Interviewer: The target is an ATPase from Bacteria, possibly one domain of it, and the binder is a nanobody. Residues are numbered sequentially along each chain.
Target sequence: MEKIYIIGDIHTVSVFRLSGVEGVVSTADNALSKLEEIIVKRDAGIVLMTNDLAADLQARIREINLSMPSPVVIEIPAIDDTGGFRKSAMNYISEALGISL
Starting nanobody, the first template: QVQLQESGGGLVQAGGSLRLSCAASGSIGNIIVMGWYRQAPGKLRELVAAIFNADLMYYADSVKGRFTISRDNAKNTVYLQMNSLKAEDTAVYYCNARVRVGGGLSAYWGQGTQVTVSS

Backbone model:
Amino acid sequence: MEKIYIIGDIHTVSVFRLSGVEGVVSTADNALSKLEEIIVKRDAGIVLMTNDLAADLQARIREINLSMPSPVVIEIPAIDDTGGFRKSAMNYISEALGISL
Amino acid sequence: QVQLQESGGGLVQAGGSLRLSCAASGSIGNIIVMGWYRQAPGKLRELVAAIFNADLMYYADSVKGRFTISRDNAKNTVYLQMNSLKAEDTAVYYCNARVRVGGGLSAYWGQGTQVTVSS
Repeated sequence: MEKIYIIGDIHTVSVFRLSGVEGVVSTADNALSKLEEIIVKRDAGIVLMTNDLAADLQARIREINLSMPSPVVIEIPAIDDTGGFRKSAMNYISEALGISL
Repeated sequence: QVQLQESGGGLVQAGGSLRLSCAASGSIGNIIVMGWYRQAPGKLRELVAAIFNADLMYYADSVKGRFTISRDNAKNTVYLQMNSLKAEDTAVYYCNARVRVGGGLSAYWGQGTQVTVSS
């Protein structure tokens, strides 16, 4: 049985806290460390990272996806109030993951 | 349980095209991602492309612009259109699906289909 992890800011992670997704609150400074902690556990099927946190980790994300059958590491938009995307982004991620928010 | 059946592999000349299909059957209601992996002799199995619900997609850098993943929800089938094929694309291609089960995921694999690109 594999887990779904989401690495993001507090707003993004809090949207998913009752959905059975493992939330990992992170900043740009510690996002790599959080990702590596998840990889070492070897229980991840999917790892979602918000695009702001994944920006400097592209090479590592590609390496994981190319060298391991699990997890699949995927970028997603962050949930915030900026630009009126908040509800659209929540619906998009919920649909993509097959969860009710 | 989910059953995955690949088809569409074969021998093709470099620069040519193939379309792979992966039909899912069984307890398919909670599939959240389907995708294609490939494994060449002596190499690790690597992710090529994946499609989630809502058309969230992933492509490996080595196939971007050449391969397109798509889905027909009515048929529970995922396709990989492979254009501009190169010798390094030669591999067994495996379909994978992840199904949401309670708070976790179960992964299912197809038997694989051979793609051989000749010069």
The structures here are computed, and the direction of every change in binding is likewise a computational prediction that no measurement has confirmed. Take the variant with Leu56 to Tyr and Gly104 to Arg. How does it compare with the template?

Designer: It is expected to be a far weaker binder, so the template stays. Leu56, in CDR2, packs on the target's Ile74, Tyr92 and Ala96, while Gly104, in CDR3, only grazes Met1 and Glu2. With both mutations the model finds no dependable placement, so no new contacts can be read. One possible reason is that Arg104 puts bulk and charge where glycine had no side chain to fit in.

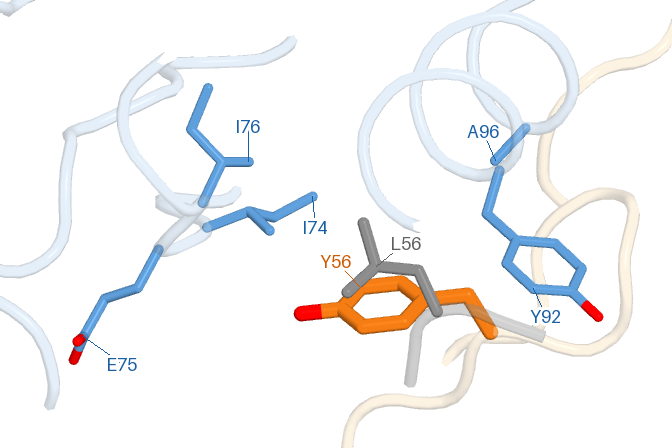
Close-up of Leu56 to Tyr near the target's Ile74, Tyr92 and Ala96, with the old side chain in gray, the new one in orange and target residues in blue. The close-ups each come from a single predicted structure, whose polar contacts are dashed; the text counts only contacts that most of the models share.

Interviewer: Now three mutations in CDR3: Arg98 to Ser, Val101 to Met and Leu105 to His.

Designer: Predicted affinity is far lower, and the template is kept. In the template, Arg98 forms a salt bridge with the target's Glu2, hydrogen-bonds to Ser70 and to the backbone of Pro69, and packs on Gly45 and Ile46. Val101 packs on Met1. Leu105 pairs backbone to backbone with Glu2 and packs on Glu2, Ile4, Gly45 and Ile46. None of this can be traced in the variant, whose pose is unreliable. Uncharged Ser98 cannot replace the salt bridge, which may be part of the problem, but the three mutations are not separated.

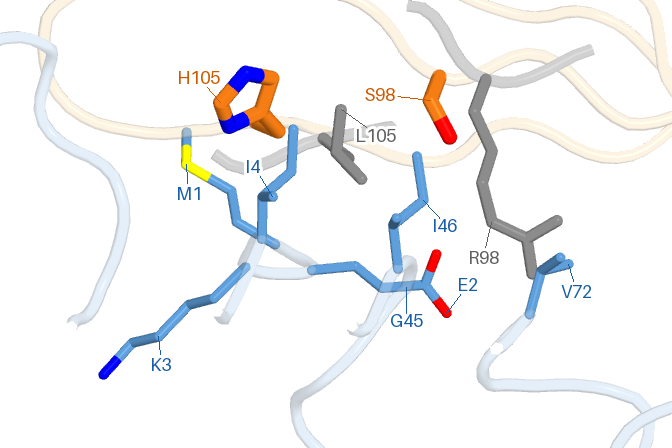
Close-up of Arg98 to Ser and Leu105 to His, with target residues including Glu2, Ile4, Gly45 and Ile46.

Interviewer: What about Leu56 to Gln with Gly103 to Asp?

Designer: This variant is much less likely to bind, by the model, and the template stands. Leu56 gives up its packing on Ile74, Tyr92 and Ala96 for a polar side chain with no contacts that can be trusted. Gly103, in CDR3, has only a marginal contact with the target's Gly20. Perhaps Asp103 suffers from bringing a charge to a neighbor with no side chain to pair with it.

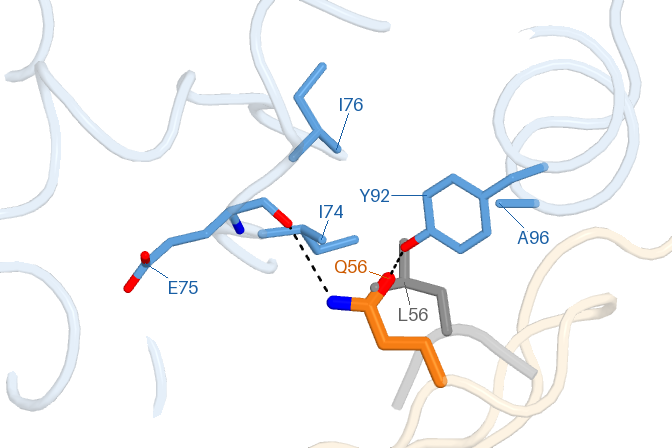
Close-up of Leu56 to Gln, with the target's Ile74, Ile76, Tyr92 and Ala96 among the residues drawn.

Interviewer: Consider Ala54 to His, Gly103 to Leu and Leu105 to Lys.

Designer: The modelled interface deteriorates badly, and the template remains. Ala54, in CDR2, packs on Tyr92, Glu95 and Ala96 of the target; Gly103 lies by Gly20; Leu105 holds the strand residues Glu2 and Ile4 along with Gly45 and Ile46. The model cannot place the variant with any certainty. A likely contributor is Lys105, whose charge is a poor match for Ile4 and Ile46.

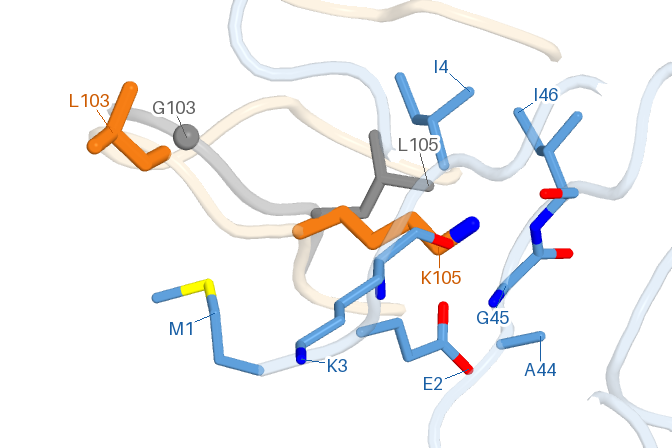
Close-up of Leu105 to Lys and Gly103 to Leu, the variant laid onto the earlier design's pose, with target residues including Glu2, Ile4 and Ile46.

Interviewer: Next, Tyr58 to Ser and Arg100 to Val.

Designer: Together they are expected to reduce affinity greatly, so nothing carries forward. Tyr58, in CDR2, packs on the target's Asn65 and Ile74. Arg100, in CDR3, packs on Ile4 and hydrogen-bonds to the backbone of Ser19. No reliable contacts replace these. Both new side chains are smaller, so they may simply cover less of the target.

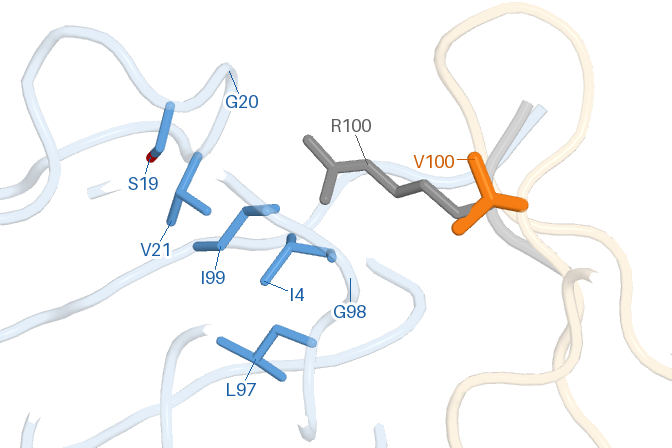
Close-up of Arg100 to Val, with the target's Ile4, Ser19, Gly20 and Leu97 among the residues drawn.

Interviewer: And Ala54 to Arg with Leu105 to Glu?

Designer: A far weaker binder is expected, and the template is unchanged. Ala54 loses its small, close packing on Tyr92, Glu95 and Ala96, and Leu105 its place against Glu2, Ile4, Gly45 and Ile46; the model offers no trustworthy arrangement instead. Glu105 would bring a negative charge toward the target's own Glu2, and that repulsion may hurt. How much Arg54 adds is unknown.

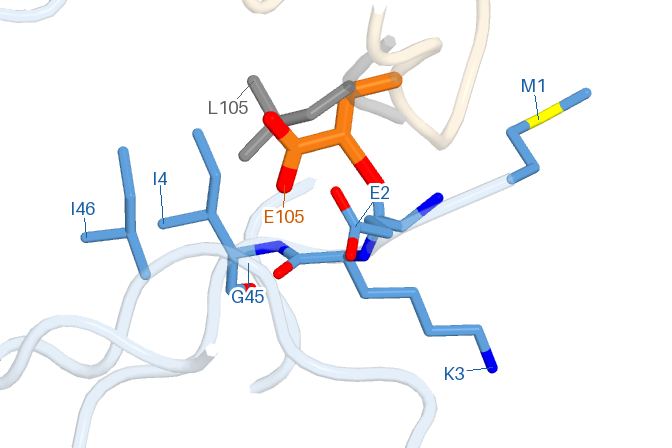
Close-up of Leu105 to Glu, with the target's Glu2, Ile4, Gly45 and Ile46 among the residues drawn.

Interviewer: Tyr58 to His, paired with Val101 to Met?

Designer: Predicted affinity is lower, though not drastically, and the template stays. Here the pose is readable. His58 gains a hydrogen bond to Asn65 and still packs on Ile74, but no longer packs on Asn65. Met101 has only a faint contact with Met1, where Val101 packed, and Ile32 in CDR1 lets go of Ile46. The smaller ring of His may cover less than Tyr does, and the new hydrogen bond does not appear to make up for the losses.

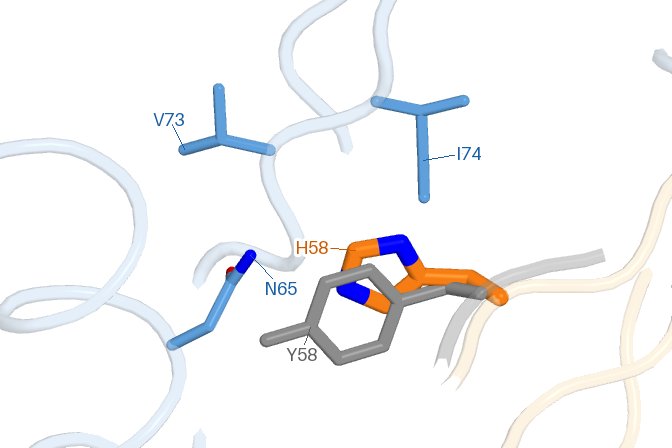
Close-up of Tyr58 to His, with the target's Asn65, Val73 and Ile74.

Interviewer: Then Leu56 to Arg, Arg98 to Ile and Leu105 to Ser.

Designer: By the model this variant is much less likely to bind, and the template holds. The mutations touch Leu56's packing on Ile74, Tyr92 and Ala96, Arg98's salt bridge with Glu2, and Leu105's packing on Ile4 and Ile46. No confident contacts emerge for any of the three. Ile98 has no charge to offer Glu2, a plausible cost, but the result says little about Arg56 by itself.

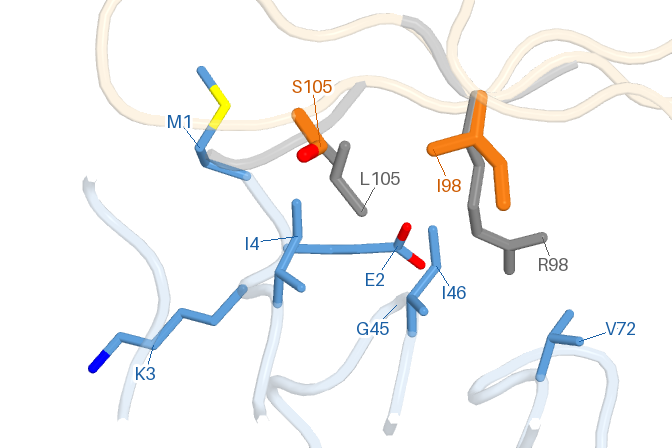
Close-up of Arg98 to Ile and Leu105 to Ser, the variant laid onto the earlier design's pose, with target residues including Glu2, Ile4, Gly45 and Ile46.

Interviewer: What do Arg100 to Ser, Gly103 to Lys and Leu105 to Gly do?

Designer: They are expected to weaken binding severely, leaving the template in place. Arg100's contacts with Ile4 and the Ser19 backbone, Gly103's light touch on Gly20 and Leu105's packing on Ile4 and Ile46 all become unreadable. Gly105 has no side chain to fill the space Leu105 occupied, which may matter, but the mutations come as a set.

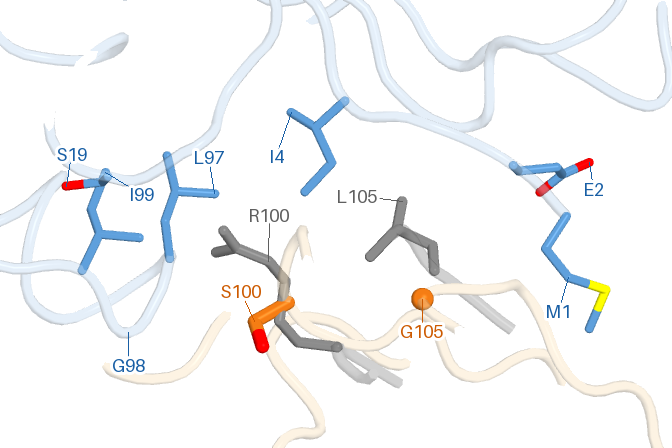
Close-up of Arg100 to Ser and Leu105 to Gly, with the target's Glu2, Ile4, Ser19 and Ile46 among the residues drawn.

Interviewer: Phe52 to Ala with Tyr58 to Asn, both in CDR2?

Designer: The modelled interface deteriorates, by a plain rather than a large margin, and the template is retained. Phe52 packs on the target's Ile46 and Ile74, and Tyr58 on Asn65 and Ile74. The variant's own contacts are too uncertain to describe. Both mutations remove an aromatic ring that met Ile74, so lost hydrophobic cover there is a reasonable guess.

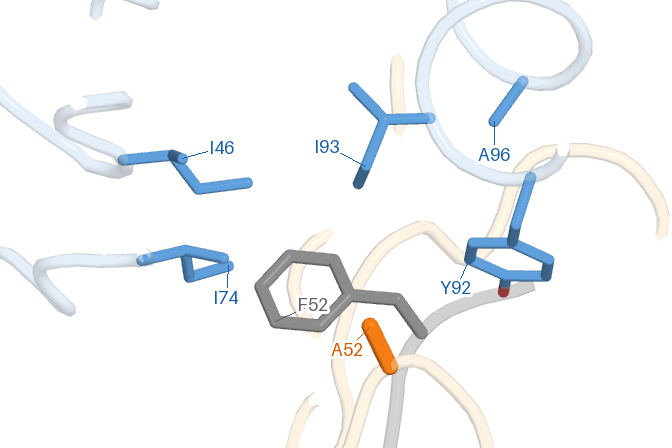
Close-up of Phe52 to Ala, with the target's Ile46, Ile74, Ile93 and Ala96 among the residues drawn.

Interviewer: Asn53 to Gln, together with Ser106 to Tyr?

Designer: Predicted affinity is much lower, so the template does not move. Asn53, in CDR2, packs on Ala96 in a target helix, and Ser106, in CDR3, just reaches Met1. The variant has no pose worth interpreting. Both replacements are larger, Tyr106 especially, and may be hard to accommodate.

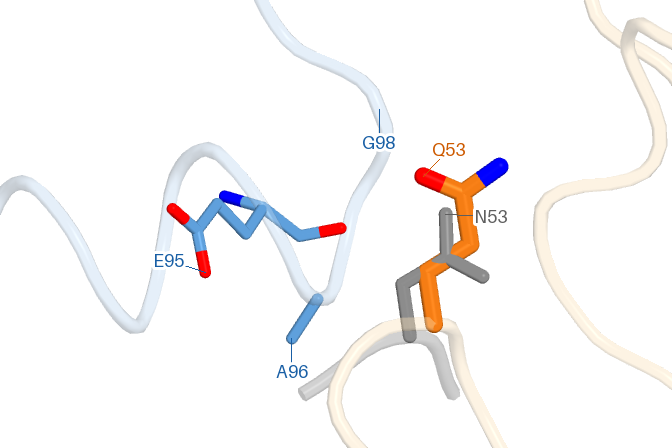
Close-up of Asn53 to Gln, with the target's Glu95, Ala96 and Gly98.

Interviewer: Val101 to Ile and Leu105 to Arg?

Designer: Expect a far weaker binder; the template is kept. Val101 packs on Met1, and Leu105 on Glu2, Ile4, Gly45 and Ile46. Neither new side chain has a dependable contact. Although Glu2 is acidic, a charged Arg105 probably sits poorly against Ile4 and Ile46.

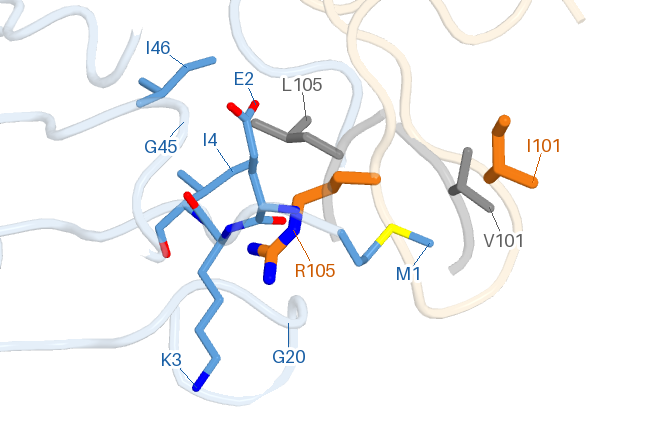
Close-up of Val101 to Ile and Leu105 to Arg, the variant laid onto the earlier design's pose, with target residues including Met1, Glu2, Ile4 and Ile46.

Interviewer: Tyr58 to Ile plus Leu105 to Ser?

Designer: Binding is again predicted to be much weaker, and the template survives. Tyr58's packing on Asn65 and Ile74 and Leu105's on Ile4 and Ile46 have no credible substitutes in the model. Ser105 is small and polar, so it likely gives those isoleucines little to pack against.

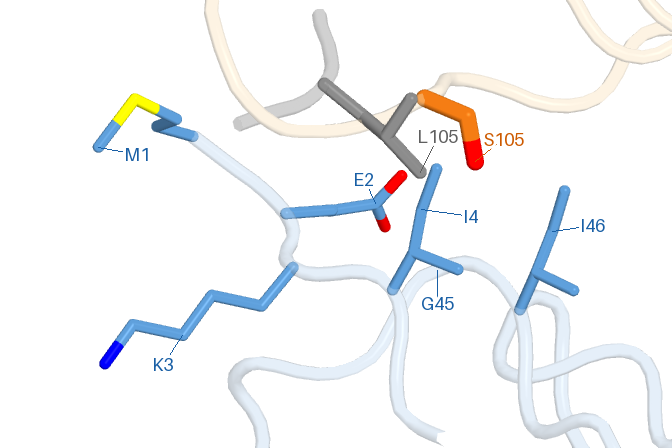
Close-up of Leu105 to Ser, with the target's Glu2, Ile4, Gly45 and Ile46 among the residues drawn.

Interviewer: Now Ile32 to Phe, Asn53 to Asp and Ala107 to Phe.

Designer: The variant is much less likely to bind, by the model, and is not carried forward. Ile32, in CDR1, packs on the target's Ile46 and Leu97; Asn53 packs on Ala96; Ala107, in CDR3, lightly meets Glu2. The model does not commit to a pose. Two added Phe rings may be too bulky for these spots, though which mutation costs most is open.

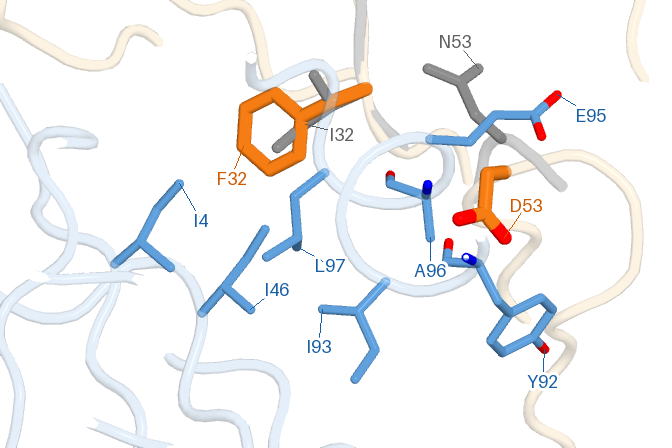
Close-up of Ile32 to Phe and Asn53 to Asp, the variant laid onto the earlier design's pose, with target residues including Ile46, Ala96 and Leu97.

Interviewer: Phe52 to Leu with Arg100 to Trp?

Designer: This one is expected to be a far stronger binder, and it becomes the template. Trp100 gives up Arg100's hydrogen bond to the Ser19 backbone but packs on Ile4, Gly20, Val21 and Leu97. Leu52 moves its packing from Ile46 and Ile74 to Ile93. Elsewhere, Asn30 gains a hydrogen bond to the backbone of Ala96 and packs on it, and Val33 packs on Ile46; Leu44, Asn53 and Ala54 each lose a contact. The large, hydrophobic Trp probably suits this greasy patch, but the two mutations arrive together and share the credit.

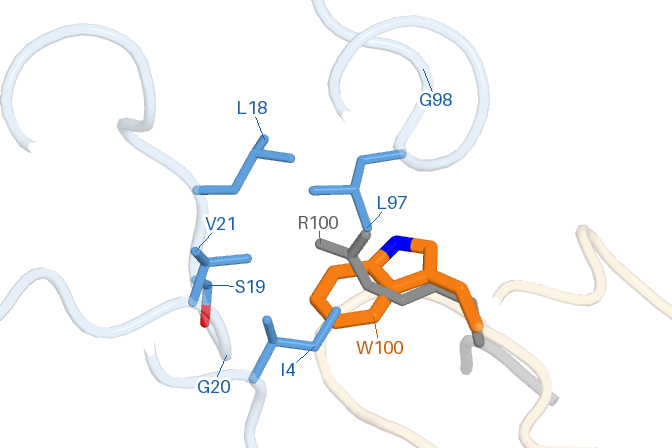
Close-up of Arg100 to Trp, with the target's Ile4, Gly20, Val21 and Leu97 among the residues drawn.

Interviewer: From that template, Leu52 back to Phe, with Leu56 to Val?

Designer: Affinity is predicted to drop sharply, so the template with Leu52 and Trp100 stays. The whole pose shifts. Phe52 packs on Ile74, Ala96 and Leu97 instead of Ile93, and Val56 on Tyr92 and Ala96 where Leu56 packed on Ile76 and Ala89. Asn53 gains a backbone pairing with Ala96, while Asn30 loses Ala96 and Ile32 loses Ile46. With gains on both sides of the ledger, the contacts alone do not explain so large a drop.

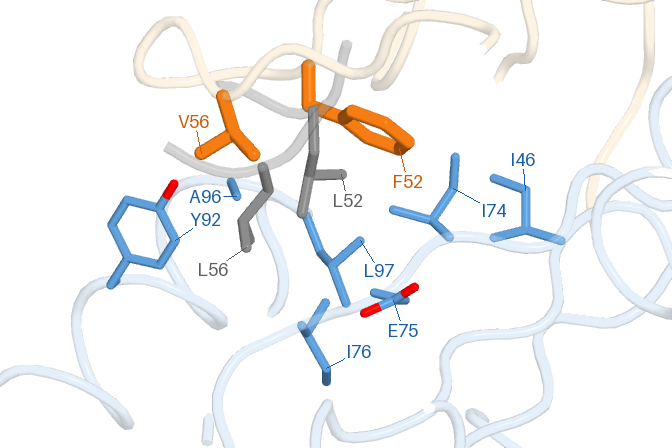
Close-up of Leu52 to Phe and Leu56 to Val, with the target's Ile74, Ile76, Tyr92, Ala96 and Leu97 among the residues drawn.

Interviewer: Asn53 to Ala and Met57 to Thr?

Designer: The pair is expected to enhance affinity, and it enters the template. Oddly, contacts are mostly lost. Asn53 packed on Tyr92, and Ala53 has no lasting contact; Met57, also in CDR2, merely brushed Ile74, and Thr57 holds nothing steadily. Framework Leu47 loses its backbone pairing with Asn65 and its packing on Val72, while Asp55 gains packing on Phe85. These contacts do not account for the improvement.

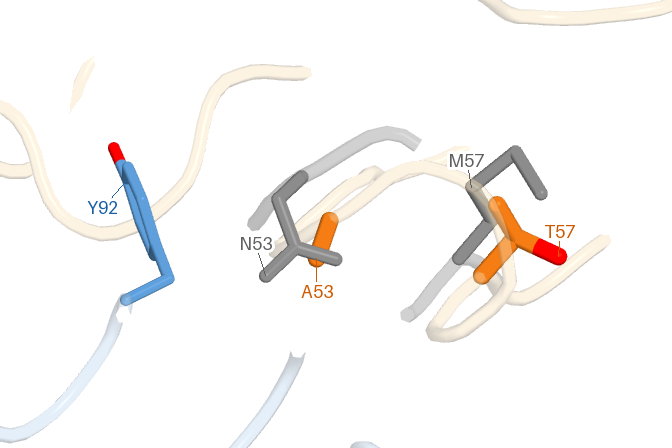
Close-up of Asn53 to Ala and Met57 to Thr, with the target's Tyr92.

Interviewer: And Val33 to Leu, Asp55 to Gly and Leu56 to Arg?

Designer: Predicted affinity is higher again, and this variant becomes the template. Arg56 hydrogen-bonds to the backbone of Glu95 and Ala96 and packs on Ile76, Pro77 and Ala96, replacing Leu56's packing on Ile76 and Ala89. Leu33, in CDR1, keeps Ile46 and trades Ile74 for Val72. Gly55 drops the Phe85 contact. Tyr37 regains its hold on Pro69, and Ile32 swaps Ala96 for Ile99, while Leu52 loses Ile93 and Arg98 loses Val72. A long, polar Arg that can bond to exposed backbone is a plausible source of the gain, though it is not tested alone.

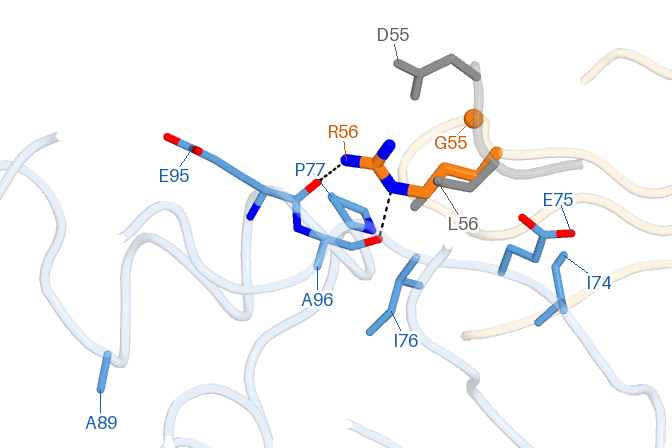
Close-up of Asp55 to Gly and Leu56 to Arg, with the target's Ile76, Pro77, Glu95 and Ala96 among the residues drawn.

Interviewer: Finally, Leu52 to Lys, Trp100 to Leu and Leu105 to Glu.

Designer: A far weaker binder is expected, and the template stands. At this point Leu52 packs on Ile74, Trp100 on Ile4, Gly20, Ile99 and Leu101, and Leu105 on Glu2, Ile4, Gly45 and Ile46. The variant yields no reliable pose. Two charged side chains replacing hydrophobic ones is the likely trouble, and Leu100 is also smaller than Trp.

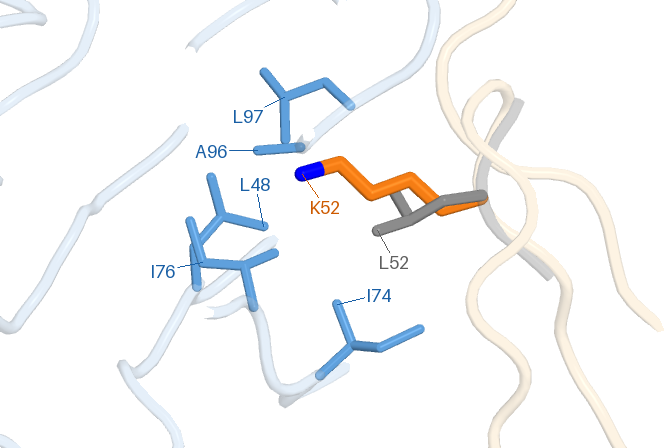
Close-up of Leu52 to Lys, the variant laid onto the earlier design's pose, with the target's Ile74, Ile76, Ala96 and Leu97 among the residues drawn.

Interviewer: Which design is the overall best?

Designer: The template carrying Leu33, Leu52, Ala53, Gly55, Arg56, Thr57 and Trp100, predicted to bind far better than the starting nanobody.
Final sequence: QVQLQESGGGLVQAGGSLRLSCAASGSIGNIILMGWYRQAPGKLRELVAAILAAGRTYYADSVKGRFTISRDNAKNTVYLQMNSLKAEDTAVYYCNARVWVGGGLSAYWGQGTQVTVSS

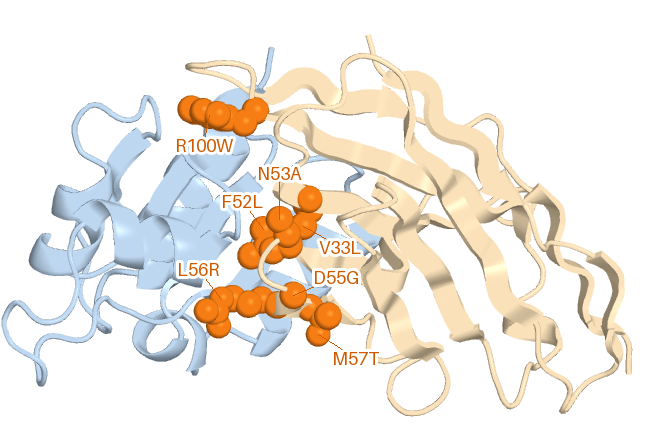
The whole final complex, with the target in pale blue, the binder in pale orange and the side chains that differ from the start as orange spheres.

Interviewer: So what does this target want from a binder?

Designer: The predictions favor a hydrophobic core with a few well-placed polar anchors. At 105, Leu packs on the target's Ile4 and Ile46; every variant that replaces it fares far worse, always alongside other mutations. At 98, Arg pairs with Glu2, and neither Ser nor Ile is favored. At 100, broad Trp looks best, with smaller Val, Ser and Leu all in losing sets.

In CDR2, Tyr58 appears worth keeping, since Ser, His, Asn and Ile all accompany losses. Leu is favored at 52 over Phe, Ala or Lys. Position 53 seems to accept small Ala but not Gln or Asp, and Ala54 is best left small. Arg56 depends on context: it sits in a losing set early and a winning one later, where it reaches the backbone of Glu95 and Ala96.

What to avoid is charge at 105, and probably side chains at Gly103 and Gly104. Since mutations nearly always come in groups, these are leanings for each position, not proofs.